Client: What is the target?

Consultant: An anti-sigma B factor antagonist from Alteromonadales, possibly just one domain of it. The site spans a strand near its N-terminus, the following loop and one face of a helix.

Client: The target sequence is: MNTESEKHTVLTPENLTIYEALEIQVLFATALTQHQKIEVNLSQVTEIDCAGLQLMVALKRDALKQKKSMIYTAHSREVIALLALFNMTQFFGDPVVL

The starting nanobody is: QVQLVESGGGLVQAGGSLRLSCAVSGRTYSTGIIGWFRQAPGKEREFVATIYWGGGSTLYADSVKGRFTISRDTAKNMVFLQMNSLKIEDTALYYCAVSLISIDNDPFIEEYAAYWGQGTQVTVSS

A model of the two together, with the target as the first chain:
């Protein structure tokens, strides 16, 4: 099994907001050039806004366009609350554990 | 826009202790993941420890677990690295850095670092 099919876990910073979104998007674009399967661990997220949610949508879409796997895991309470506010808890297809 | 200044390096005997400091100034709200890296002469720079600014969660390289402790003072915008039971192989230039993401606790986290300090030298003698 080659290393490109191995899952790689990425931890985000605590803030997933308008102030971080563009730079994080660039960094994930870099990670997607190097890896086929990325697990995005959201356990450290303490602040998220609509720009952060839009980032999550964009990253998932970018991975799909490249026929790569990106899944969100370990959603923090703050992420869960924002997803619920927008009725998007099931939108990404990744399990959300309360 | 973010400035990082390391201090506290020096010469210390093996088995001794040293405390490094990293002063973070500028726009600190963008510094969600702060870490220490080190580079020994003739070697590539390697990950040492990371702390999440908001939550305080920590991560350590296997080579320093149990000996080094990373901490922060959010009121003073300071990050610290307490180094105990120092070994000769801990001799290196130590850097403070801000990282926006971390992959698999991979020592190549520096590829994702946005800001770096100038480094502070730690020399461990026998």
């Amino acid at each position: 099994m080659n290393t490109e099919s191995e899952k790689h876990t990425v931890l985000t910073p605590e803030n997933l907001t308008i102030y971080e979104a563009l730079e994080i998007q660039v960094l994930f674009a870099t990670a997607l050039t190097q890896h086929q399967k990325i697990e995005v661990n959201l356990s450290q997220v303490t602040e998220i806004d609509c720009a952060g949610l839009q980032l999550m949508v964009a990253l998932k879409r970018d991975a799909l366009k490249q026929k790569k796997s990106m899944i969100y895991t370990a959603h923090s309470r703050e992420v869960i609350a924002l997803l619920a506010l927008f009725n998007m808890t099931q939108f990404f297809g990744d399990p959300v554990v309360l | 826009q973010v400035q990082l200044v390391e201090s506290g390096g020096g010469l210390v005997q093996a088995g001794g202790s040293l405390r490094l400091s990293c002063a973070v100034s500028g726009r600190t709200y963008s510094t969600g993941i702060i870490g220490w890296f080190r580079q020994a002469p003739g070697k590539e720079r390697e990950f040492v420890a990371t702390i999440y600014w908001g939550g305080g969660s920590t991560l350590y390289a296997d080579s320093v677990k149990g000996r080094f402790t990373i901490s922060r003072d959010t009121a003073k915008n300071m990050v610290f690295l307490q180094m105990n039971s120092l070994k000769i192989e801990d001799t290196a230039l130590y850097y403070c850095a801000v990282s926006l993401i971390s992959i698999d606790n991979d020592p190549f986290i520096e590829e994702y670092a946005a800001y770096w300090g100038q480094g502070t030298q730690v020399t461990v003698s026998s």

How should I read your answers?

Consultant: Every structure and binding change here is a computational prediction, not an observation. Numbering is sequential along each chain, with no antibody scheme. Swaps are always in the binder, and each trial is compared with the parent, the best design so far.

Client: Does Tyr29Phe/Gly32Thr/Ala114Gln gain or lose affinity?

Consultant: Neither, by prediction. In CDR1, Phe29 settles against target Pro13, Glu14, Asn15 and Glu20, where tyrosine made only glancing contacts, while Thr32 finds no steady partner. In CDR3, Gln114 hydrogen-bonds to the backbone of target Glu23 and meets Leu27, which binder Tyr112 releases. The added contacts bring no net benefit.

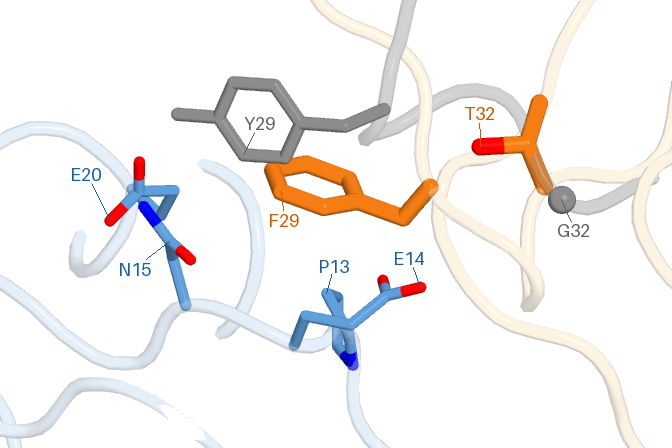
Tyr29Phe/Gly32Thr by target Pro13, Glu14, Asn15 and Glu20, with old side chains gray, new ones orange and target residues blue. Dashes in these pictures mark polar contacts in a single prediction; the text goes by what most predictions agree on, which may be fewer bonds.

Client: Does Gly32Glu/Gly54Pro/Leu100Asp bind more or less avidly?

Consultant: Less avidly, the model predicts, and it cannot place the binder reliably. Both glycines grazed target Glu14, and CDR3's Leu100 rested on target Glu23. New acids near those glutamates may be repelled, though the CDR2 proline could also contribute.

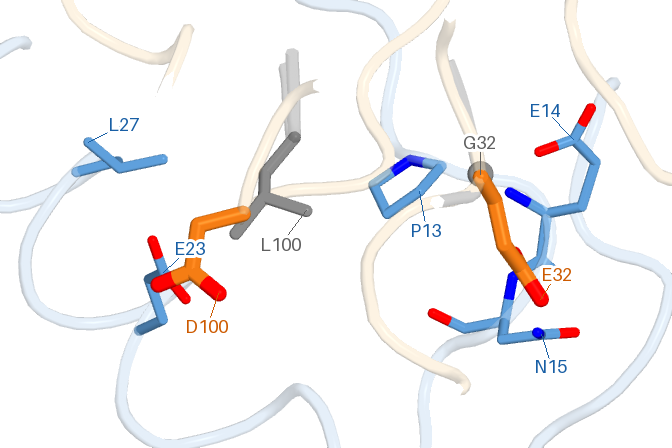
Leu100Asp and Gly32Glu near target Glu14, Glu23 and Leu27.

Client: Is Leu100His/Ile101Thr/Glu111Leu a stronger binder?

Consultant: No, it is predicted to be weaker, with an uncertain pose. These CDR3 swaps make two hydrophobic contacts more polar, including Ile101's with target Val10 and Leu27, and remove the side chain that hydrogen-bonded to target Gln34. Their effects cannot be separated.

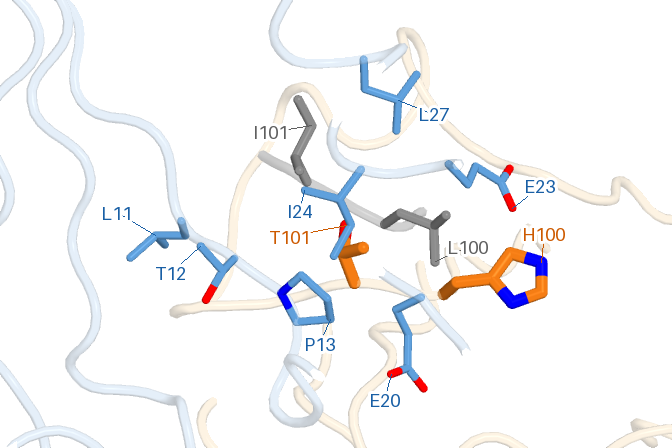
Ile101Thr and Leu100His near target Glu23, Ile24 and Leu27.

Client: Does affinity rise or fall with Ser57Asn/Asp104Gly/Glu111Asp?

Consultant: Predicted affinity falls, and no dependable pose emerges. Ser57 in CDR2 had no steady contact, but CDR3's Asp104 hydrogen-bonded to target His8 and paired backbones with Thr9. Glycine might loosen that pairing, and Asp111 has less reach toward target Gln34.

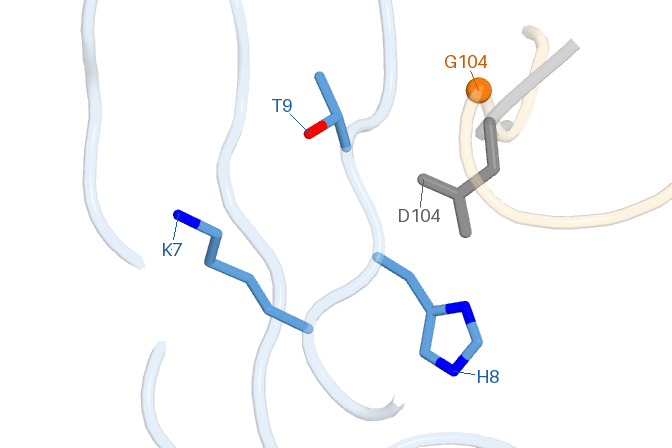
Asp104Gly beside target Lys7, His8 and Thr9.

Client: Does Glu111Gln alone bind more or less avidly?

Consultant: About equally, in the model. The hydrogen bond to target Gln34 gives way to light contact with Thr30 and Gln34, so neither that bond nor the charge seems essential.

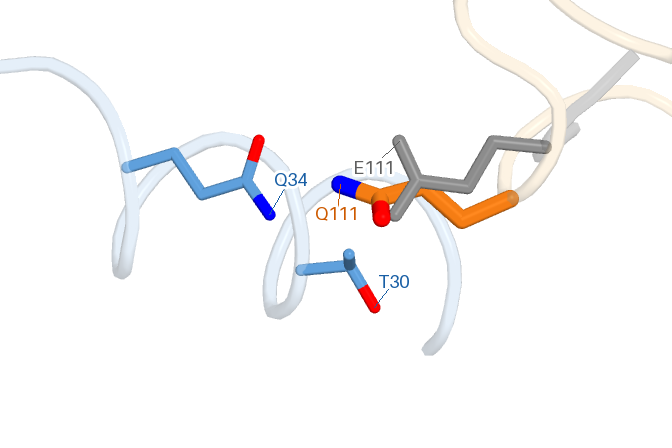
Glu111Gln beside target Thr30 and Gln34.

Client: Is Tyr29Arg/Thr31Ile/Tyr115His stronger than the parent?

Consultant: Yes, predicted to be far stronger, and it becomes the parent. Where Tyr29 only skimmed the target, Arg29 forms salt bridges with target Glu14 and Glu47, hydrogen bonds with Asn15 and Thr46, and backbone bonds with Glu14 and Asn15. A long cation plausibly suits this acidic patch.

Positions 31 and 115 had no steady contacts; now Ile31 brushes target Pro13 and CDR3's His115 hydrogen-bonds to Glu23. Binder Ser30 also bonds to target Glu20. This trial cannot divide the credit.

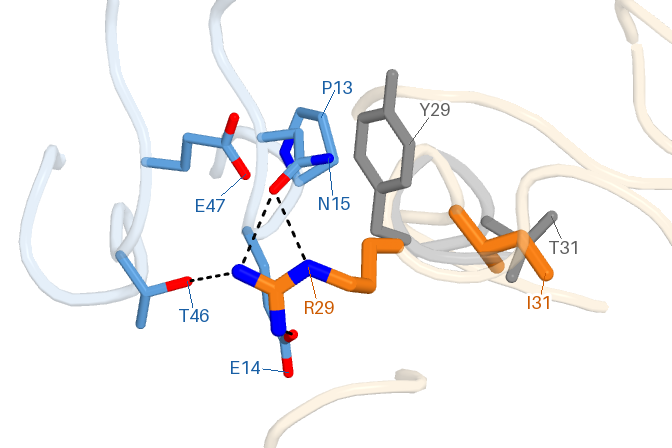
Tyr29Arg/Thr31Ile near target Pro13, Glu14, Asn15, Thr46 and Glu47.

Client: Does Asp104Ser gain or lose affinity?

Consultant: Computed affinity is about unchanged. Serine keeps the backbone pairing with target Thr9 and makes another hydrogen bond to that backbone, suggesting the acid is dispensable.

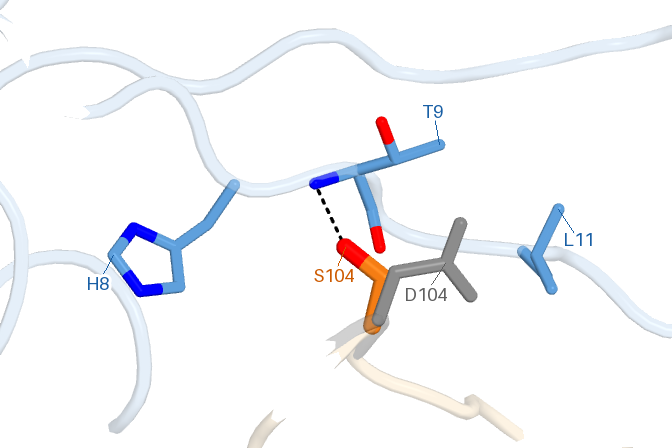
Asp104Ser beside target His8, Thr9 and Leu11.

Client: Does Gly32Val bind more or less avidly?

Consultant: More avidly, by prediction, so it is carried forward. Glycine hardly reached target Pro13, whereas valine nestles against Thr12 and Pro13. It probably fills a gap between CDR1 and the target's loop, even though binder Ile101 loses contact with target Ile24.

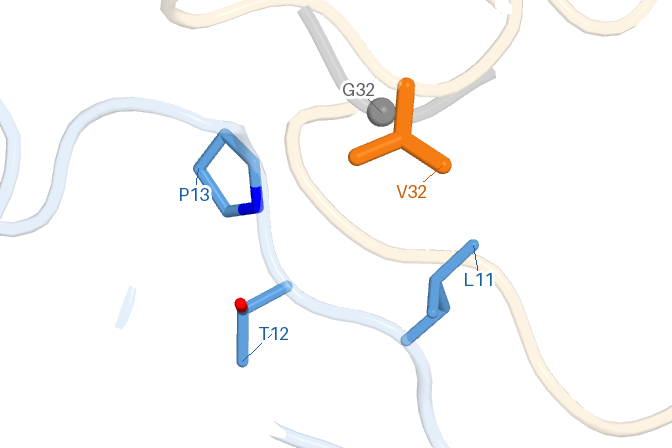
Gly32Val beside target Leu11, Thr12 and Pro13.

Client: Is Ser99Asp/Leu100Trp/Tyr112Phe a stronger binder?

Consultant: No, far weaker in the model, with no trustworthy pose. In the parent's CDR3, Ser99 grazes target Leu27, Leu100 lies against Glu20, Glu23 and Ile24, and Tyr112 covers Thr30 and Ala31 while hydrogen-bonding to Gln34. Added charge, excess bulk or the missing hydroxyl could each disturb the fit along this helix.

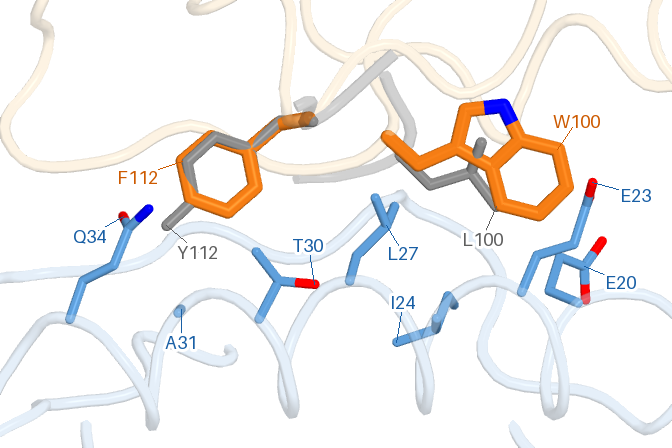
Leu100Trp/Tyr112Phe along the target helix from Glu20 to Gln34.

Client: Does affinity rise or fall with Arg29Tyr/Gly55Asp/Asp104Leu?

Consultant: It is expected to fall. Tyr29 merely brushes the target's loop, giving up arginine's salt bridges and hydrogen bonds. Leu104 keeps the backbone pairing with target Thr9 but loses His8, and position 55 in CDR2 has no steady contact either way. Losing arginine is a likely cause, but is not isolated.

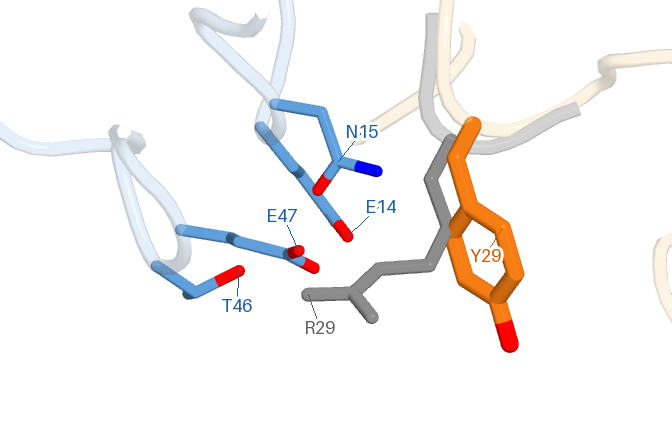
Arg29Tyr near target Glu14, Asn15, Thr46 and Glu47.

Client: Does Ser102Ala bind more or less avidly?

Consultant: Equally avidly, as modelled. This CDR3 position bonds to target Leu11 backbone to backbone, which alanine also does, so the hydroxyl appears unnecessary. The parent keeps serine.

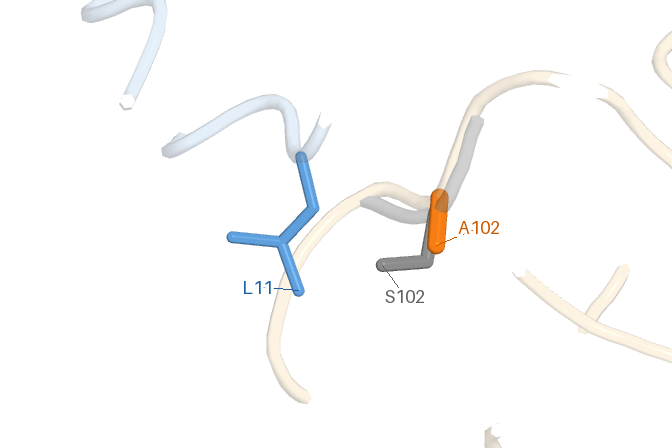
Ser102Ala beside target Leu11.

Client: Is Arg27Val stronger than the parent?

Consultant: No, it is predicted to be much weaker, and its placement is uncertain. Arg27 in CDR1 leaned on target Tyr19 and formed a salt bridge with Glu20. Valine cannot form that bridge, though this alone need not explain the drop.

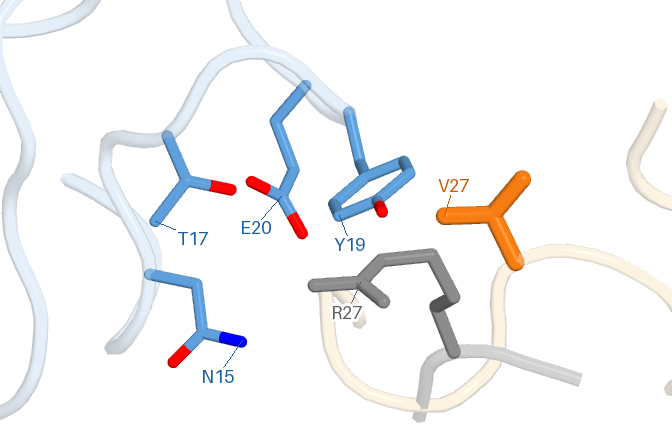
Arg27Val near target Asn15, Thr17, Tyr19 and Glu20.

Client: Does Ile101Trp/Ile103Leu/Asp104Tyr gain or lose affinity?

Consultant: It loses a great deal of predicted affinity. Trp101 keeps isoleucine's contacts with target Val10 and Leu27 and adds Ile24, Phe28 and Ala31. Position 103 shifts from target Val10 to His35, and Tyr104 loses His8 while still pairing with Thr9. The bulk may strain CDR3; touching more residues does not guarantee a better fit.

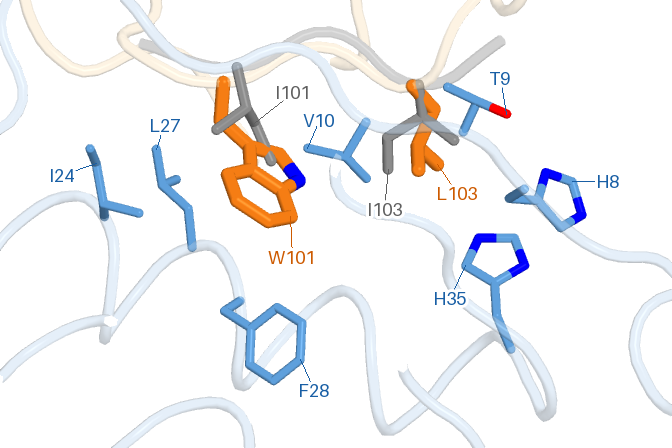
Ile101Trp/Ile103Leu near target Val10, Ile24, Leu27, Phe28 and His35.

Client: Does Arg27Ser/Ser102Ala/Asn105Gly bind more or less avidly?

Consultant: More avidly, the model predicts, making it the new parent. Ser27 gives up target Tyr19 and Glu20 and just grazes Asn15, so that salt bridge is not indispensable. Ala102 keeps its backbone bond to target Leu11, and CDR3 position 105 still has no steady contact.

Elsewhere, binder Arg29, Val32 and Leu100 gain packing against target Glu14, Leu11 and Leu27, respectively. The loops may seat better, but the contacts do not explain why serine is tolerated at 27 when valine was not.

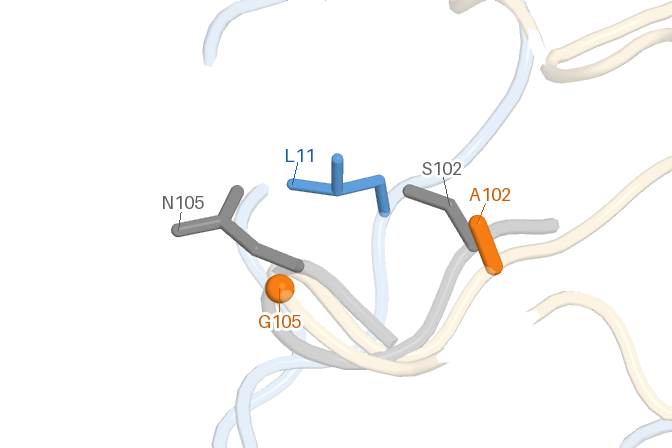
Ser102Ala/Asn105Gly with target Leu11.

Client: Is Leu100Asn a stronger binder?

Consultant: No, far weaker by prediction. Leucine spans target Glu20, Glu23, Ile24 and Leu27; asparagine retains only Leu27. CDR1 also loses bonds to target Asn15 and Glu20. A polar amide seems a poor match for a surface of hydrophobic residues and the carbon stems of glutamates.

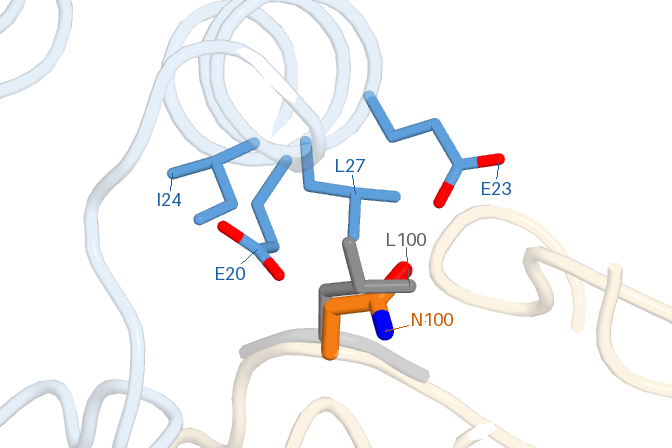
Leu100Asn beside target Glu20, Glu23, Ile24 and Leu27.

Client: Does affinity rise or fall with Ser99Arg?

Consultant: Computed affinity falls sharply. Serine lightly touched target Leu27, while arginine finds no steady partner. Binder Leu100 loses Leu27 too, and binder Tyr52 and Asp104 lose target Leu11. Despite some new packing at 103 and 104, the long side chain probably displaces its neighbours.

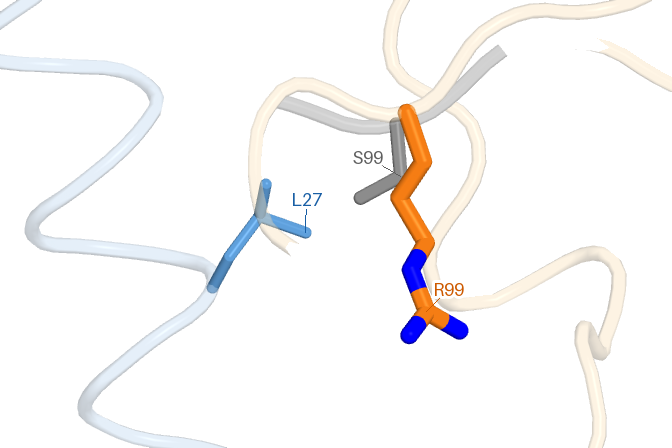
Ser99Arg near target Leu27.

Client: Does Ser27Gln/Leu100Ile/Ile103Thr bind more or less avidly?

Consultant: Much less avidly, in the model. Gln27 loses serine's light contact, Ile100 keeps target Glu23 and Ile24 but loses Glu20 and Leu27, and Thr103 still meets His8. Binder Arg29 also loses its backbone bonds to the target's loop. Leucine's shape may matter as well as its hydrophobicity, though the other swaps could be responsible.

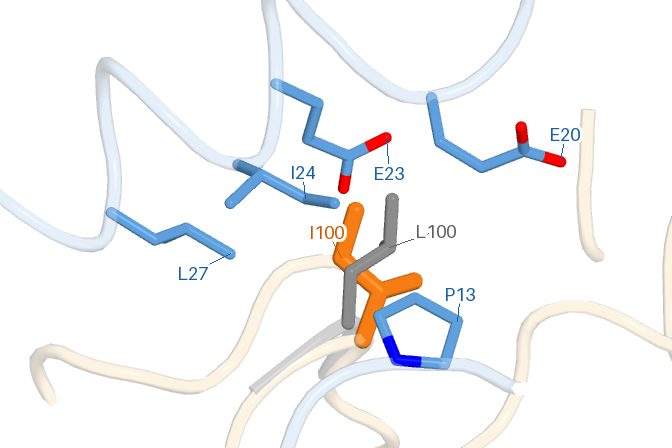
Leu100Ile near target Glu20, Glu23, Ile24 and Leu27.

Client: Is His115Tyr stronger than the parent?

Consultant: No, it is predicted to be weaker. Tyrosine still hydrogen-bonds to target Glu23 and adds packing there, so the local contacts do not explain the loss. Binder Arg29 loses its backbone bonds to target Glu14 and Asn15, hinting that the larger ring shifts the pose.

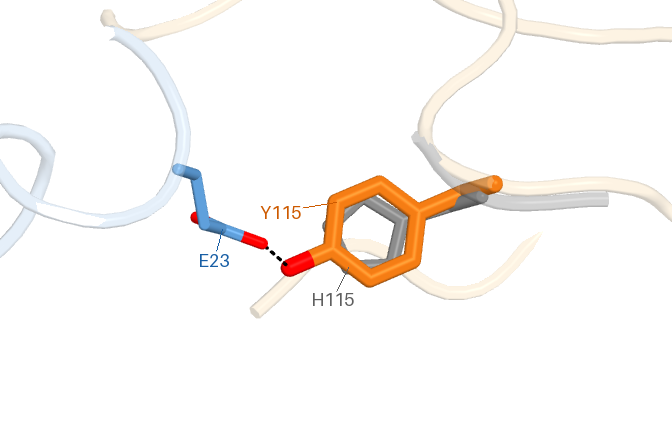
His115Tyr beside target Glu23.

Client: Which design is best overall?

Consultant: The one carrying Arg27Ser/Tyr29Arg/Thr31Ile/Gly32Val/Ser102Ala/Asn105Gly/Tyr115His. It is predicted to bind far better than the start, with a confidently modelled interface.

Its sequence is: QVQLVESGGGLVQAGGSLRLSCAVSGSTRSIVIIGWFRQAPGKEREFVATIYWGGGSTLYADSVKGRFTISRDTAKNMVFLQMNSLKIEDTALYYCAVSLIAIDGDPFIEEYAAHWGQGTQVTVSS

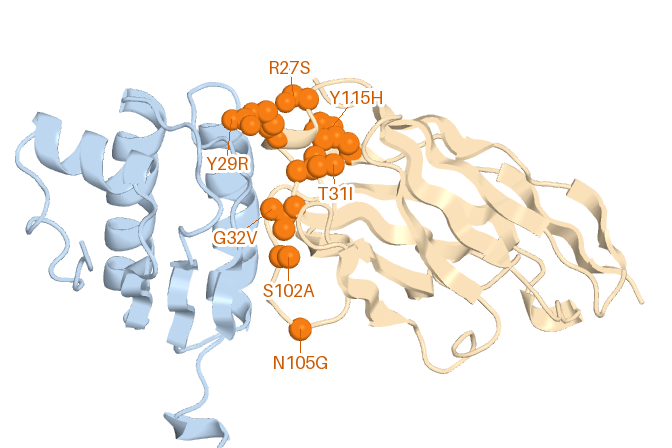
The final complex, with the target pale blue, the binder pale orange and side chains that differ from the start as orange spheres.

Client: What does this target want from a binder?

Consultant: In CDR1, the predictions favor arginine at 29, reaching target Glu14 and Glu47, and a compact hydrophobic valine at 32, against target Leu11, Thr12 and Pro13.

In CDR3, they favor leucine at 100 across the helix, and histidine over tyrosine at 115, facing target Glu23. The best design also keeps Ile101 against target Val10, Ile24 and Leu27, and Tyr112 against target Thr30, Ala31 and Gln34, though neither was varied alone. Binder positions 102 and 104 pair backbones with the target's strand and accept small side chains: serine or alanine at 102, aspartate or serine at 104.

The predictions argue against valine at 27, arginine at 99 and asparagine at 100. Less certainly, since those swaps came in groups, they discourage new acids facing the target's glutamates and tryptophan at 100 or 101.